# Editing a minibinder against cytochrome b-c1 complex subunit 7

The target is cytochrome b-c1 complex subunit 7 from flowering plants (Mesangiospermae).

Target sequence: MAIMDSILKFMVDPKKNWFAAQHMKTLSKRLRKYGLRYDDLYDPYYDLDIKEALARLPREVVDARIQRLKRAHDLSMKHEYLSSDMQAMQTPFRYYLQDMLALVKRERAEREALGALPLYQRTIP

Starting binder: SLLEKLFLEFADDMFETAVEQGDSEEDVYIVAAYYLYQAGDNEELREAIRERYEKYKKEFREKKAQ

Co-folded model of the target and the binder:
């Protein structure tokens, strides 16, 4: 919470406009080099909500994600990047996971709020 | 892993910009705070970010101590 408040304050500070601009620049540059999308960076190993959201997406979207990650791994192991022409054709900011992830997180929060009801109310026939 | 390599490459790019264009050490700290938040529970990434924070903080001080 405190770190997030600090980041939000930083992001709206006029003297700190360089952060947002540079952040987008480095994301675009490095994602294009490996043929990745921003949403490919969400790691289901570290967040069960990500795992759930991926499970809800259409199969073809998930398969495409897997192929992008396989290609990127191959490039990284060979110490190579996509050709300049291939980098130009990439769409790093074509999002595909964020809306579903937000829905999964909202559903979990709603379940937890309902689960806070006193237990004796659950046994009323 | 590839995702961890990329994460740290993003972080280095942002730290370098903070040293080059930042007004104060707060700019270096904010980069560290952002990437520590993004690292979540991944202790390997968190330690790597802490090491970078100390490195870039020193570089910022050396640049200002001309």
């Amino acid at each position: 919470m405190a770190i997030m408040d600090s980041i939000l304050k930083f992001m709206v500070d006029p003297k700190k406009n360089w952060f947002a601009a540079q952040h987008m620049k480095t994301l675009s540059k490095r994602l294009r080099k490996y043929g990745l999308r921003y949403d490919d960076l969400y790691d289901p190993y570290y967040d069960l909500d990500i795992k759930e959201a991926l499970a809800r997406l259409p199969r073809e979207v998930v398969d495409a994600r897997i192929q992008r990650l396989k290609r990127a791994h191959d490039l990284s192991m060979k110490h190579e990047y996509l050709s300049s022409d291939m980098q130009a054709m990439q769409t790093p900011f074509r999002y595909y996971l964020q809306d579903m992830l937000a829905l999964v997180k909202r559903e979990r929060a709603e379940r937890e709020a309902l689960g806070a009801l006193p237990l004796y109310q659950r046994t009323i026939p | 892993s590839l995702l961890e390599k990329l994460f740290l490459e993003f972080a280095d790019d942002m730290f370098e910009t903070a040293v080059e264009q930042g007004d104060s050490e707060e700019d270096v700290y904010i980069v560290a705070a952002y990437y520590l938040y993004q690292a979540g529970d991944n202790e390997e990434l968190r330690e790597a970010i802490r090491e970078r924070y100390e490195k870039y903080k020193k570089e910022f001080r050396e640049k200002k101590a001309q």

However plausible they look, all structures and binding effects here are computed, not measured.

## Design 1: L3Y, K5E, T17I, Y37I

Problem: How do L3Y, K5E, T17I and Y37I affect the parent, the best design so far and here the starting binder?

Solution: The design comes out behind in the prediction. Binder Y3 keeps target L41 but lets go of D43, and E5 hydrogen-bonds to target S76 but no longer to Y34. Binder D13 also loses its bonds to target T26 and K29. These polar losses may outweigh the packing that I17 and I37 provide.

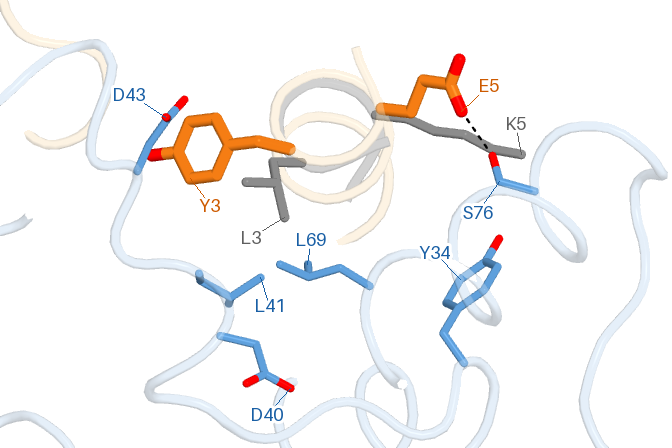
L3Y and K5E near target Y34, L41, D43 and S76, with old side chains gray, new ones orange and target residues blue. Throughout, dashed lines are the polar contacts of just the one model drawn; the description keeps to bonds found in a majority of the models.

## Design 2: F10Y, A33M

Problem: What follows from F10Y in helix 1 and A33M in helix 2?

Solution: The pair falls far behind in the prediction, with no reliable placement on the target. Binder F10 lay against target T26, L27, R30 and L41, a largely greasy patch that may not accommodate a hydroxyl. Methionine could also crowd the spot where A33 grazed target I3 and I7.

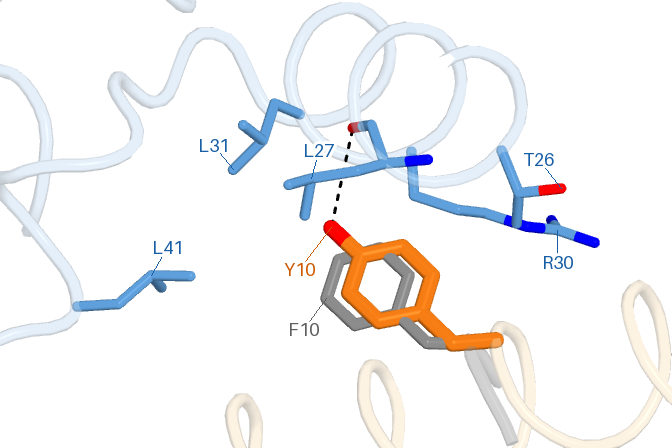
F10Y beside target T26, L27, R30, L31 and L41.

## Design 3: L2E, T17L

Problem: How does helix 1 take to L2E and T17L?

Solution: This design comes out far behind, and its predicted position is uncertain. Binder L2 rested on target Y34, A72 and H73, where a carboxylate would probably be costly to shield from water. T17L, which alters a contact with target W18 and Q22, may contribute.

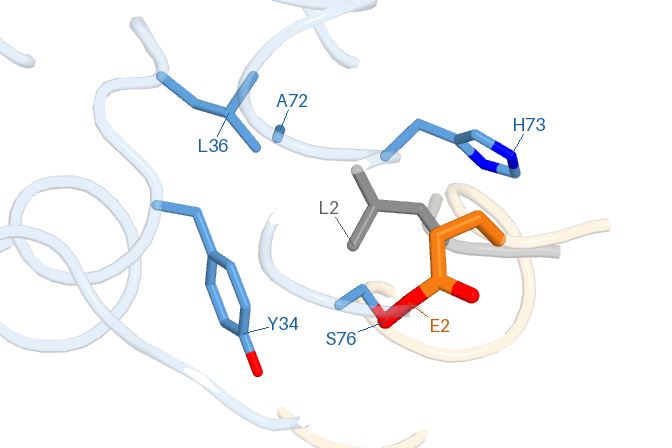
L2E among target Y34, A72, H73 and S76.

## Design 4: L3Q, E4Q, L6S, Y37E

Problem: What do L3Q, E4Q, L6S and Y37E do together?

Solution: They put the design far behind in the prediction, without a trustworthy binding arrangement. Binder L3 had touched target L41 and D43, L6 had touched Y34, and Y37 had touched M4, while E4 had no steady partner. Removing so much nonpolar surface is a likely cause.

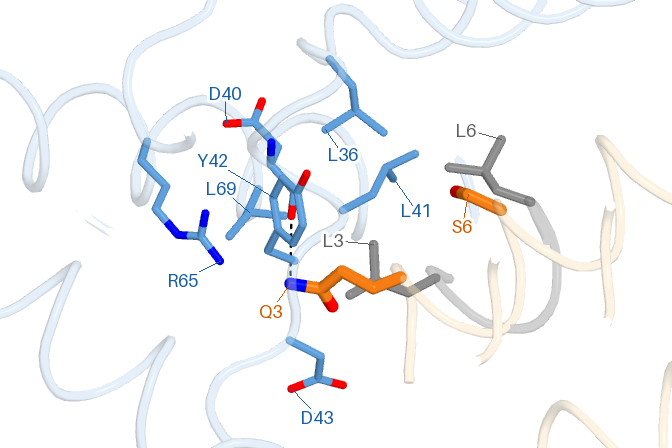
L3Q and L6S near target L36, L41 and D43.

## Design 5: L2K, E9D

Problem: Where do L2K and E9D leave the binder?

Solution: It lands far behind in the prediction and finds no convincing fit. Lysine, like glutamate earlier, brings charge to the nonpolar contact made by binder L2. Aspartate keeps the charge with which binder E9 paired with target R30, but has less reach.

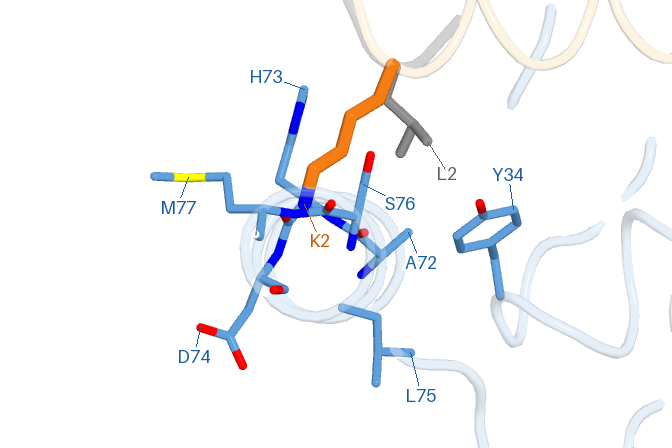
L2K, laid onto the parent's pose, near target Y34, A72, H73 and S76.

## Design 6: T17A, D27Y

Problem: What happens with T17A in helix 1 and D27Y in helix 2?

Solution: The design comes out ahead in the prediction and becomes the parent. Binder Y27 gives up aspartate's salt bridge to target K16 and lies against K15 and W18, while A17 still touches W18 and Q22. Binder M14 and V31 now reach target W18 too, and Q21 hydrogen-bonds to it. Enclosing this tryptophan plausibly offsets the bonds binder D13 loses to target T26 and K29, though neither edit is tested alone.

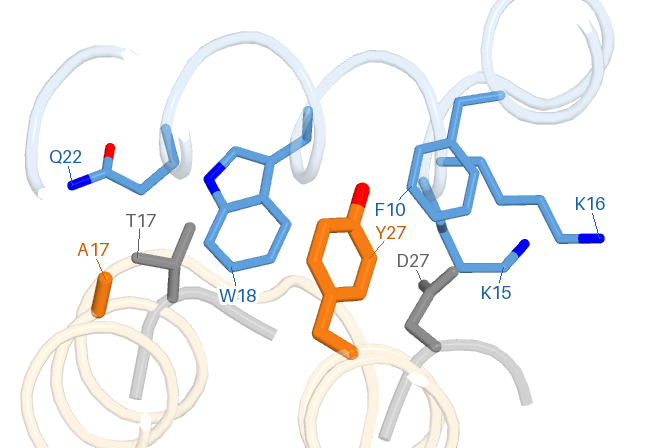
D27Y and T17A around target K15, K16, W18 and Q22.

## Design 7: L6E, E9R

Problem: How do the charge edits L6E and E9R fare?

Solution: In the prediction they come out behind. Binder E6 takes over the salt bridge to target R30 and the hydrogen bond to Y34, but R9 sets a positive charge beside R30. The binder shifts, perhaps through repulsion, and its L2 slips off target A72 and H73.

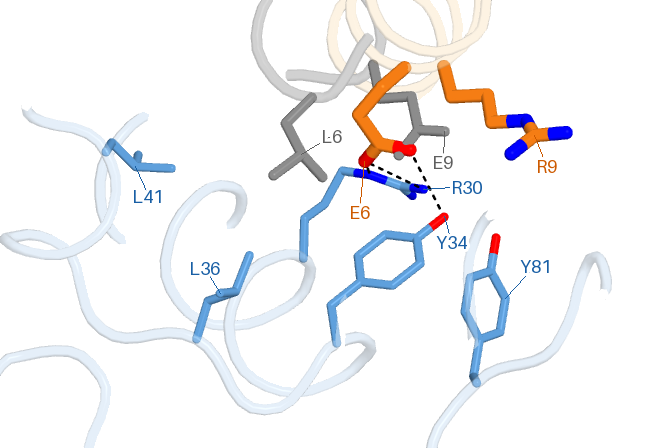
E9R and L6E near target R30 and Y34.

## Design 8: M14A, Q21I, Y27I, V31L

Problem: What is the effect of M14A, Q21I, Y27I and V31L?

Solution: The prediction puts this design far behind and cannot place it with confidence. All the replaced residues contacted target W18. Binder M14 also spanned target F19, Q22, H23 and T26, so alanine probably leaves a hollow, although the other edits may share the blame.

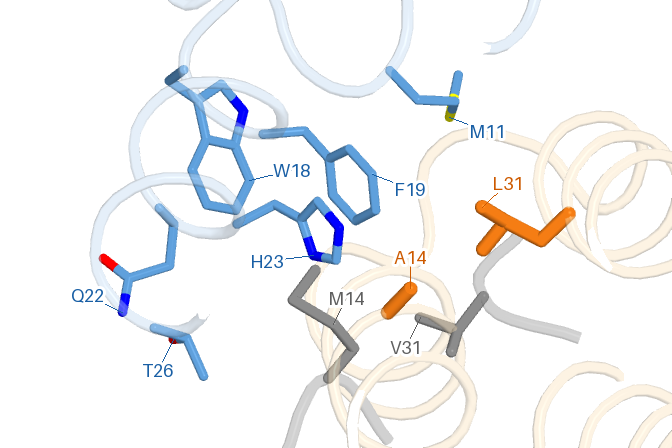
M14A and V31L near target W18, F19, Q22, H23 and T26.

## Design 9: L2N, Q38I

Problem: How does the parent respond to L2N and Q38I?

Solution: The result comes out far behind in the prediction. Binder N2 keeps target H73 and hydrogen-bonds to S76, but loses leucine's packing on L69 and A72. Binder position 38 has no steady contact before or after, which points toward position 2: a hydrogen bond seems a poor substitute for nonpolar packing there.

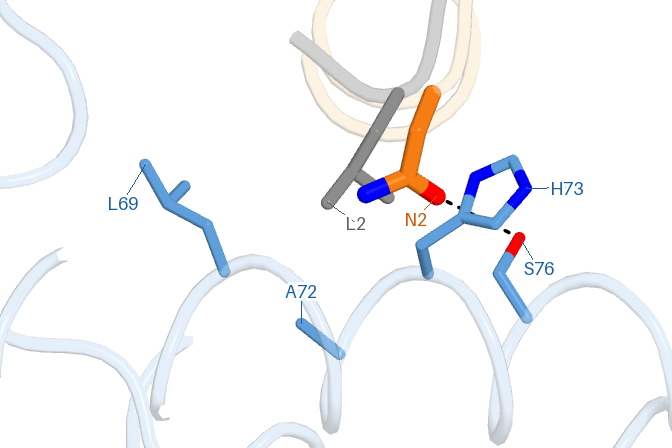
L2N beside target L69, A72, H73 and S76.

## Design 10: K5T, E9D, Q21F, Q38L

Problem: What comes of combining K5T, E9D, Q21F and Q38L?

Solution: The combination comes out behind in the prediction. Binder T5 loses lysine's hydrogen bonds to target S76, and D9 keeps the R30 salt bridge but drops the bond to Y34. Binder F21 packs on target W18 instead of hydrogen-bonding, and L38 finds no lasting partner. The lost hydrogen bonds offer a plausible explanation.

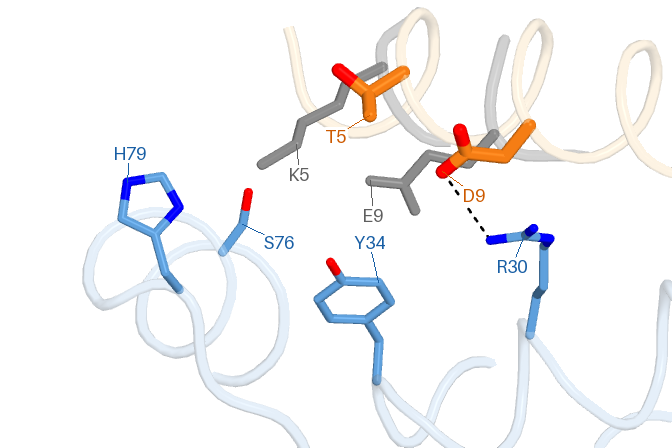
E9D and K5T near target R30, Y34, S76 and H79.

## Design 11: F10L, Y34V

Problem: What if F10L and Y34V replace aromatic rings in both binder helices?

Solution: The design moves ahead in the prediction and is carried forward as the parent. Binder L10 keeps target L27 and R30, trading L31 and L41 for T26. Binder V34 leaves target H23, keeps F19 and picks up M4 and I7. Smaller side chains may let helix 1 settle better, since binder L2 gains target Y34 and L6 gains R30.

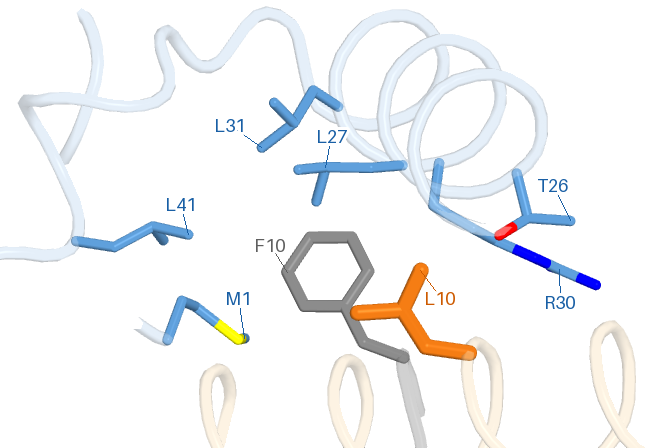
F10L among target T26, L27, R30, L31 and L41.

## Design 12: E9R, D13K

Problem: What does reversing charge with E9R and D13K do?

Solution: It leaves the design far behind in the prediction, with no dependable docking position. Binder E9 paired with target R30 and hydrogen-bonded to Y34 and Y81, while D13 paired with K29 and R30. Replacing both acids with bases likely turns attraction into repulsion.

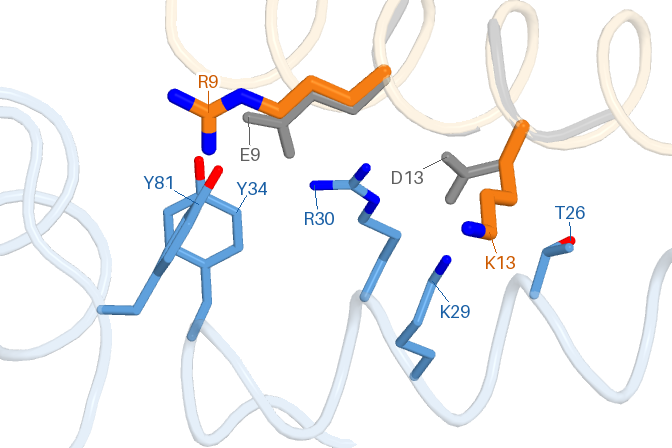
E9R and D13K, laid onto the parent's pose, near target K29, R30, Y34 and Y81.

## Design 13: L10F, Q21F, Y27D, D41L

Problem: How do the reversions L10F and Y27D fare alongside Q21F and D41L?

Solution: Together they come out behind in the prediction. Binder F10 regains target L41 and D27 regains the K16 salt bridge, but F21 loses glutamine's hydrogen bonds to target W18 and Q22. Binder L41, in a loop, makes no steady contact. The recent gains of binder L2 and L6 disappear, consistent with phenylalanine at 10 seating helix 1 less well.

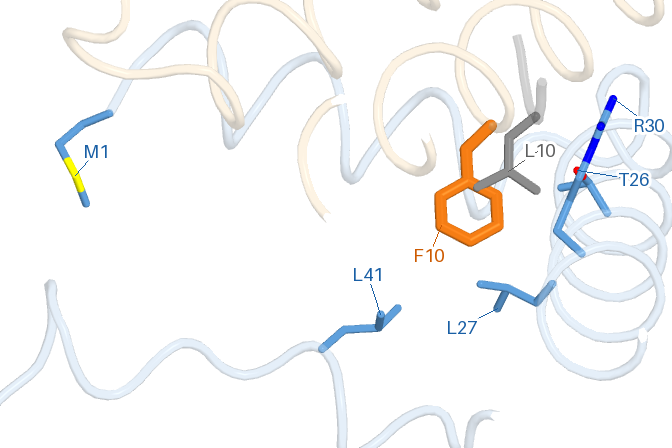
L10F beside target T26, L27, R30 and L41.

## Design 14: M14S, Y37M

Problem: How does a binder carrying M14S and Y37M compare?

Solution: It comes out far behind in the prediction. Where binder M14 packed across target W18, F19, Q22, H23 and T26, serine only brushes W18, F19 and H23. Binder M37 also loses tyrosine's hold on target I3 and I7. As with alanine, a short residue at 14 probably leaves space unfilled.

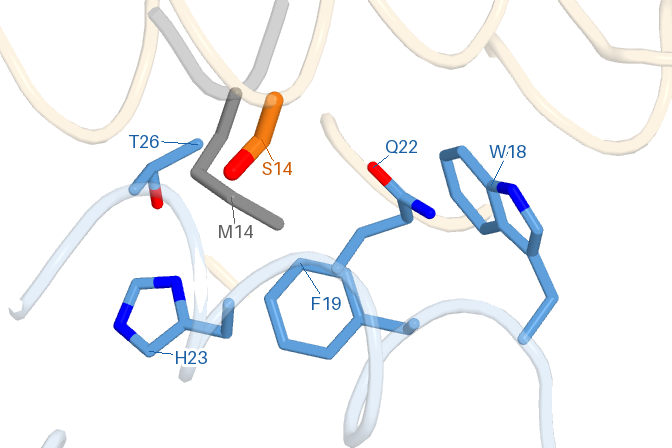
M14S facing target W18, F19, Q22, H23 and T26.

## Design 15: L2S, D13E, E26V, Y37L

Problem: What results from L2S, D13E, E26V and Y37L?

Solution: The design drops far behind in the prediction, its placement unresolved. Serine removes most of the side chain that binder L2 set against target Y34, A72 and H73, and valine cannot keep binder E26's salt bridge to target K15. Either could matter, and the other edits cannot be cleared.

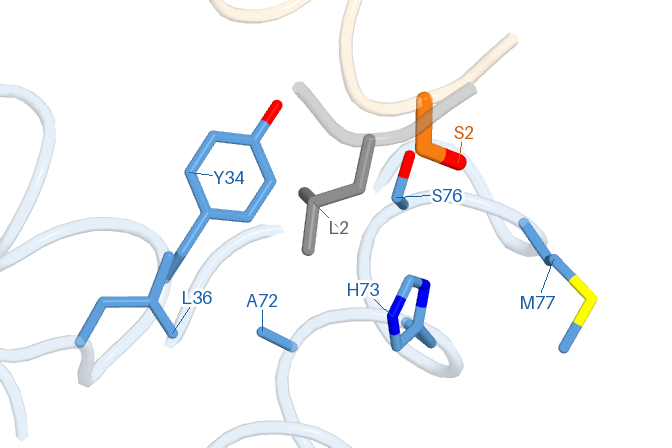
L2S, laid onto the parent's pose, near target Y34, A72, H73 and S76.

## Design 16: Y37I, Q38L

Problem: What do the neighboring helix 2 edits Y37I and Q38L change?

Solution: The design comes out about level in the prediction, and the parent stays. Binder Y37 packed on target I3 and I7, and Q38 grazed I3, whereas neither replacement makes steady contact. This edge appears dispensable, suggesting that the earlier setbacks involving position 37 arose mainly elsewhere.

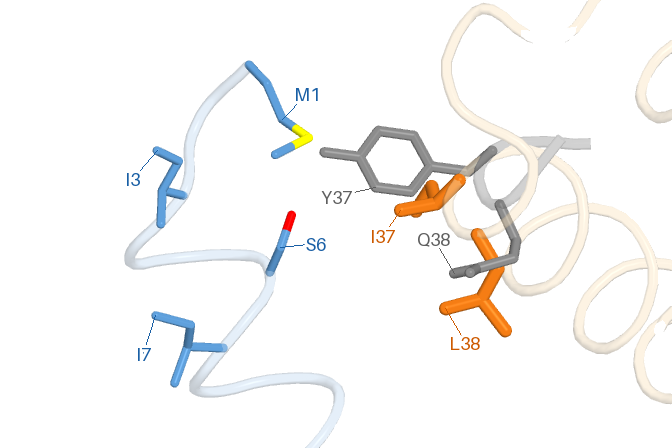
Q38L and Y37I near target M1, I3, S6 and I7.

## Design 17: L10M, V34Y, Y37R, Q38E

Problem: Where do L10M, V34Y, Y37R and Q38E take the parent?

Solution: This design comes out ahead in the prediction and is kept. Binder M10 retains target T26, L27 and R30 and adds H23, while the restored binder Y34 packs on target F19 and H23. Binder R37 and E38 have no steady target partners, and M14 and Q21 lose target W18. Flexible methionine may fit this patch especially well, but its effect is not isolated.

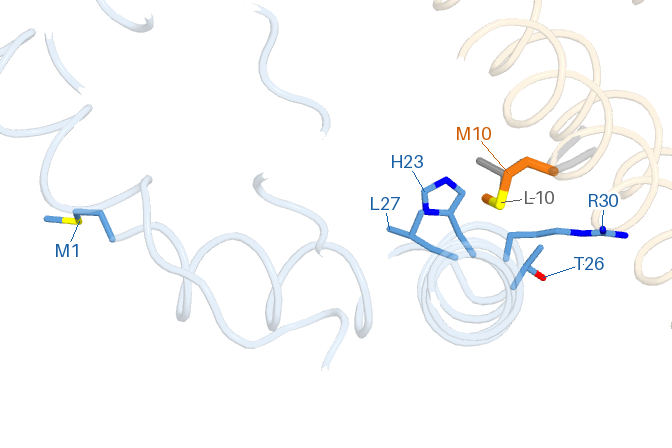
L10M against target H23, T26, L27 and R30.

## What the target wants

Design 17 is the best overall, far ahead of the start in the prediction and with a confidently modelled interface. It carries F10M, T17A, D27Y, Y37R and Q38E.

Final binder: SLLEKLFLEMADDMFEAAVEQGDSEEYVYIVAAYYLREAGDNEELREAIRERYEKYKKEFREKKAQ

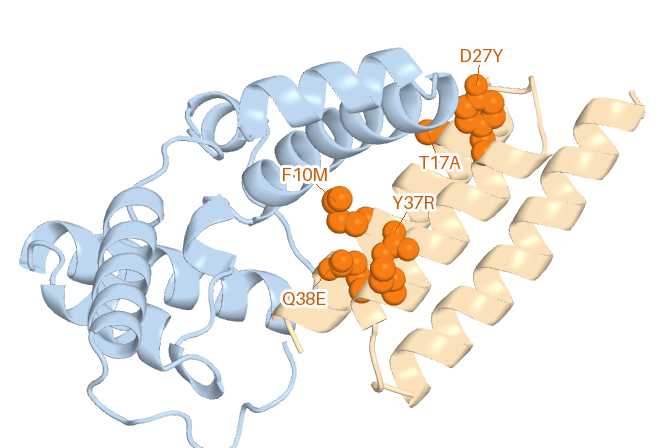
The final complex, with the target pale blue, the binder pale orange and side chains that differ from the start as orange spheres.

The predictions favor nonpolar side chains along binder helix 1: leucine at 2 against target Y34, A72 and H73, leucine at 6, methionine or leucine at 10 against L27 and R30, and methionine at 14 across F19, Q22, H23 and T26. They also favor binder E9 and D13 opposite target K29 and R30, and K5 within hydrogen-bonding reach of target S76 and H79.

Around target K15, W18 and F19, the favored designs combine binder A17, Y27 and V31, with E26 pairing with K15. Binder position 34 accepts tyrosine or valine, and 37 and 38 appear tolerant.

The predictions argue against polar or charged residues at binder position 2, small ones at 14, and positive charge at 9 and 13, with weaker evidence against aromatic rings at 10. Because every design combines edits, these preferences remain inferences.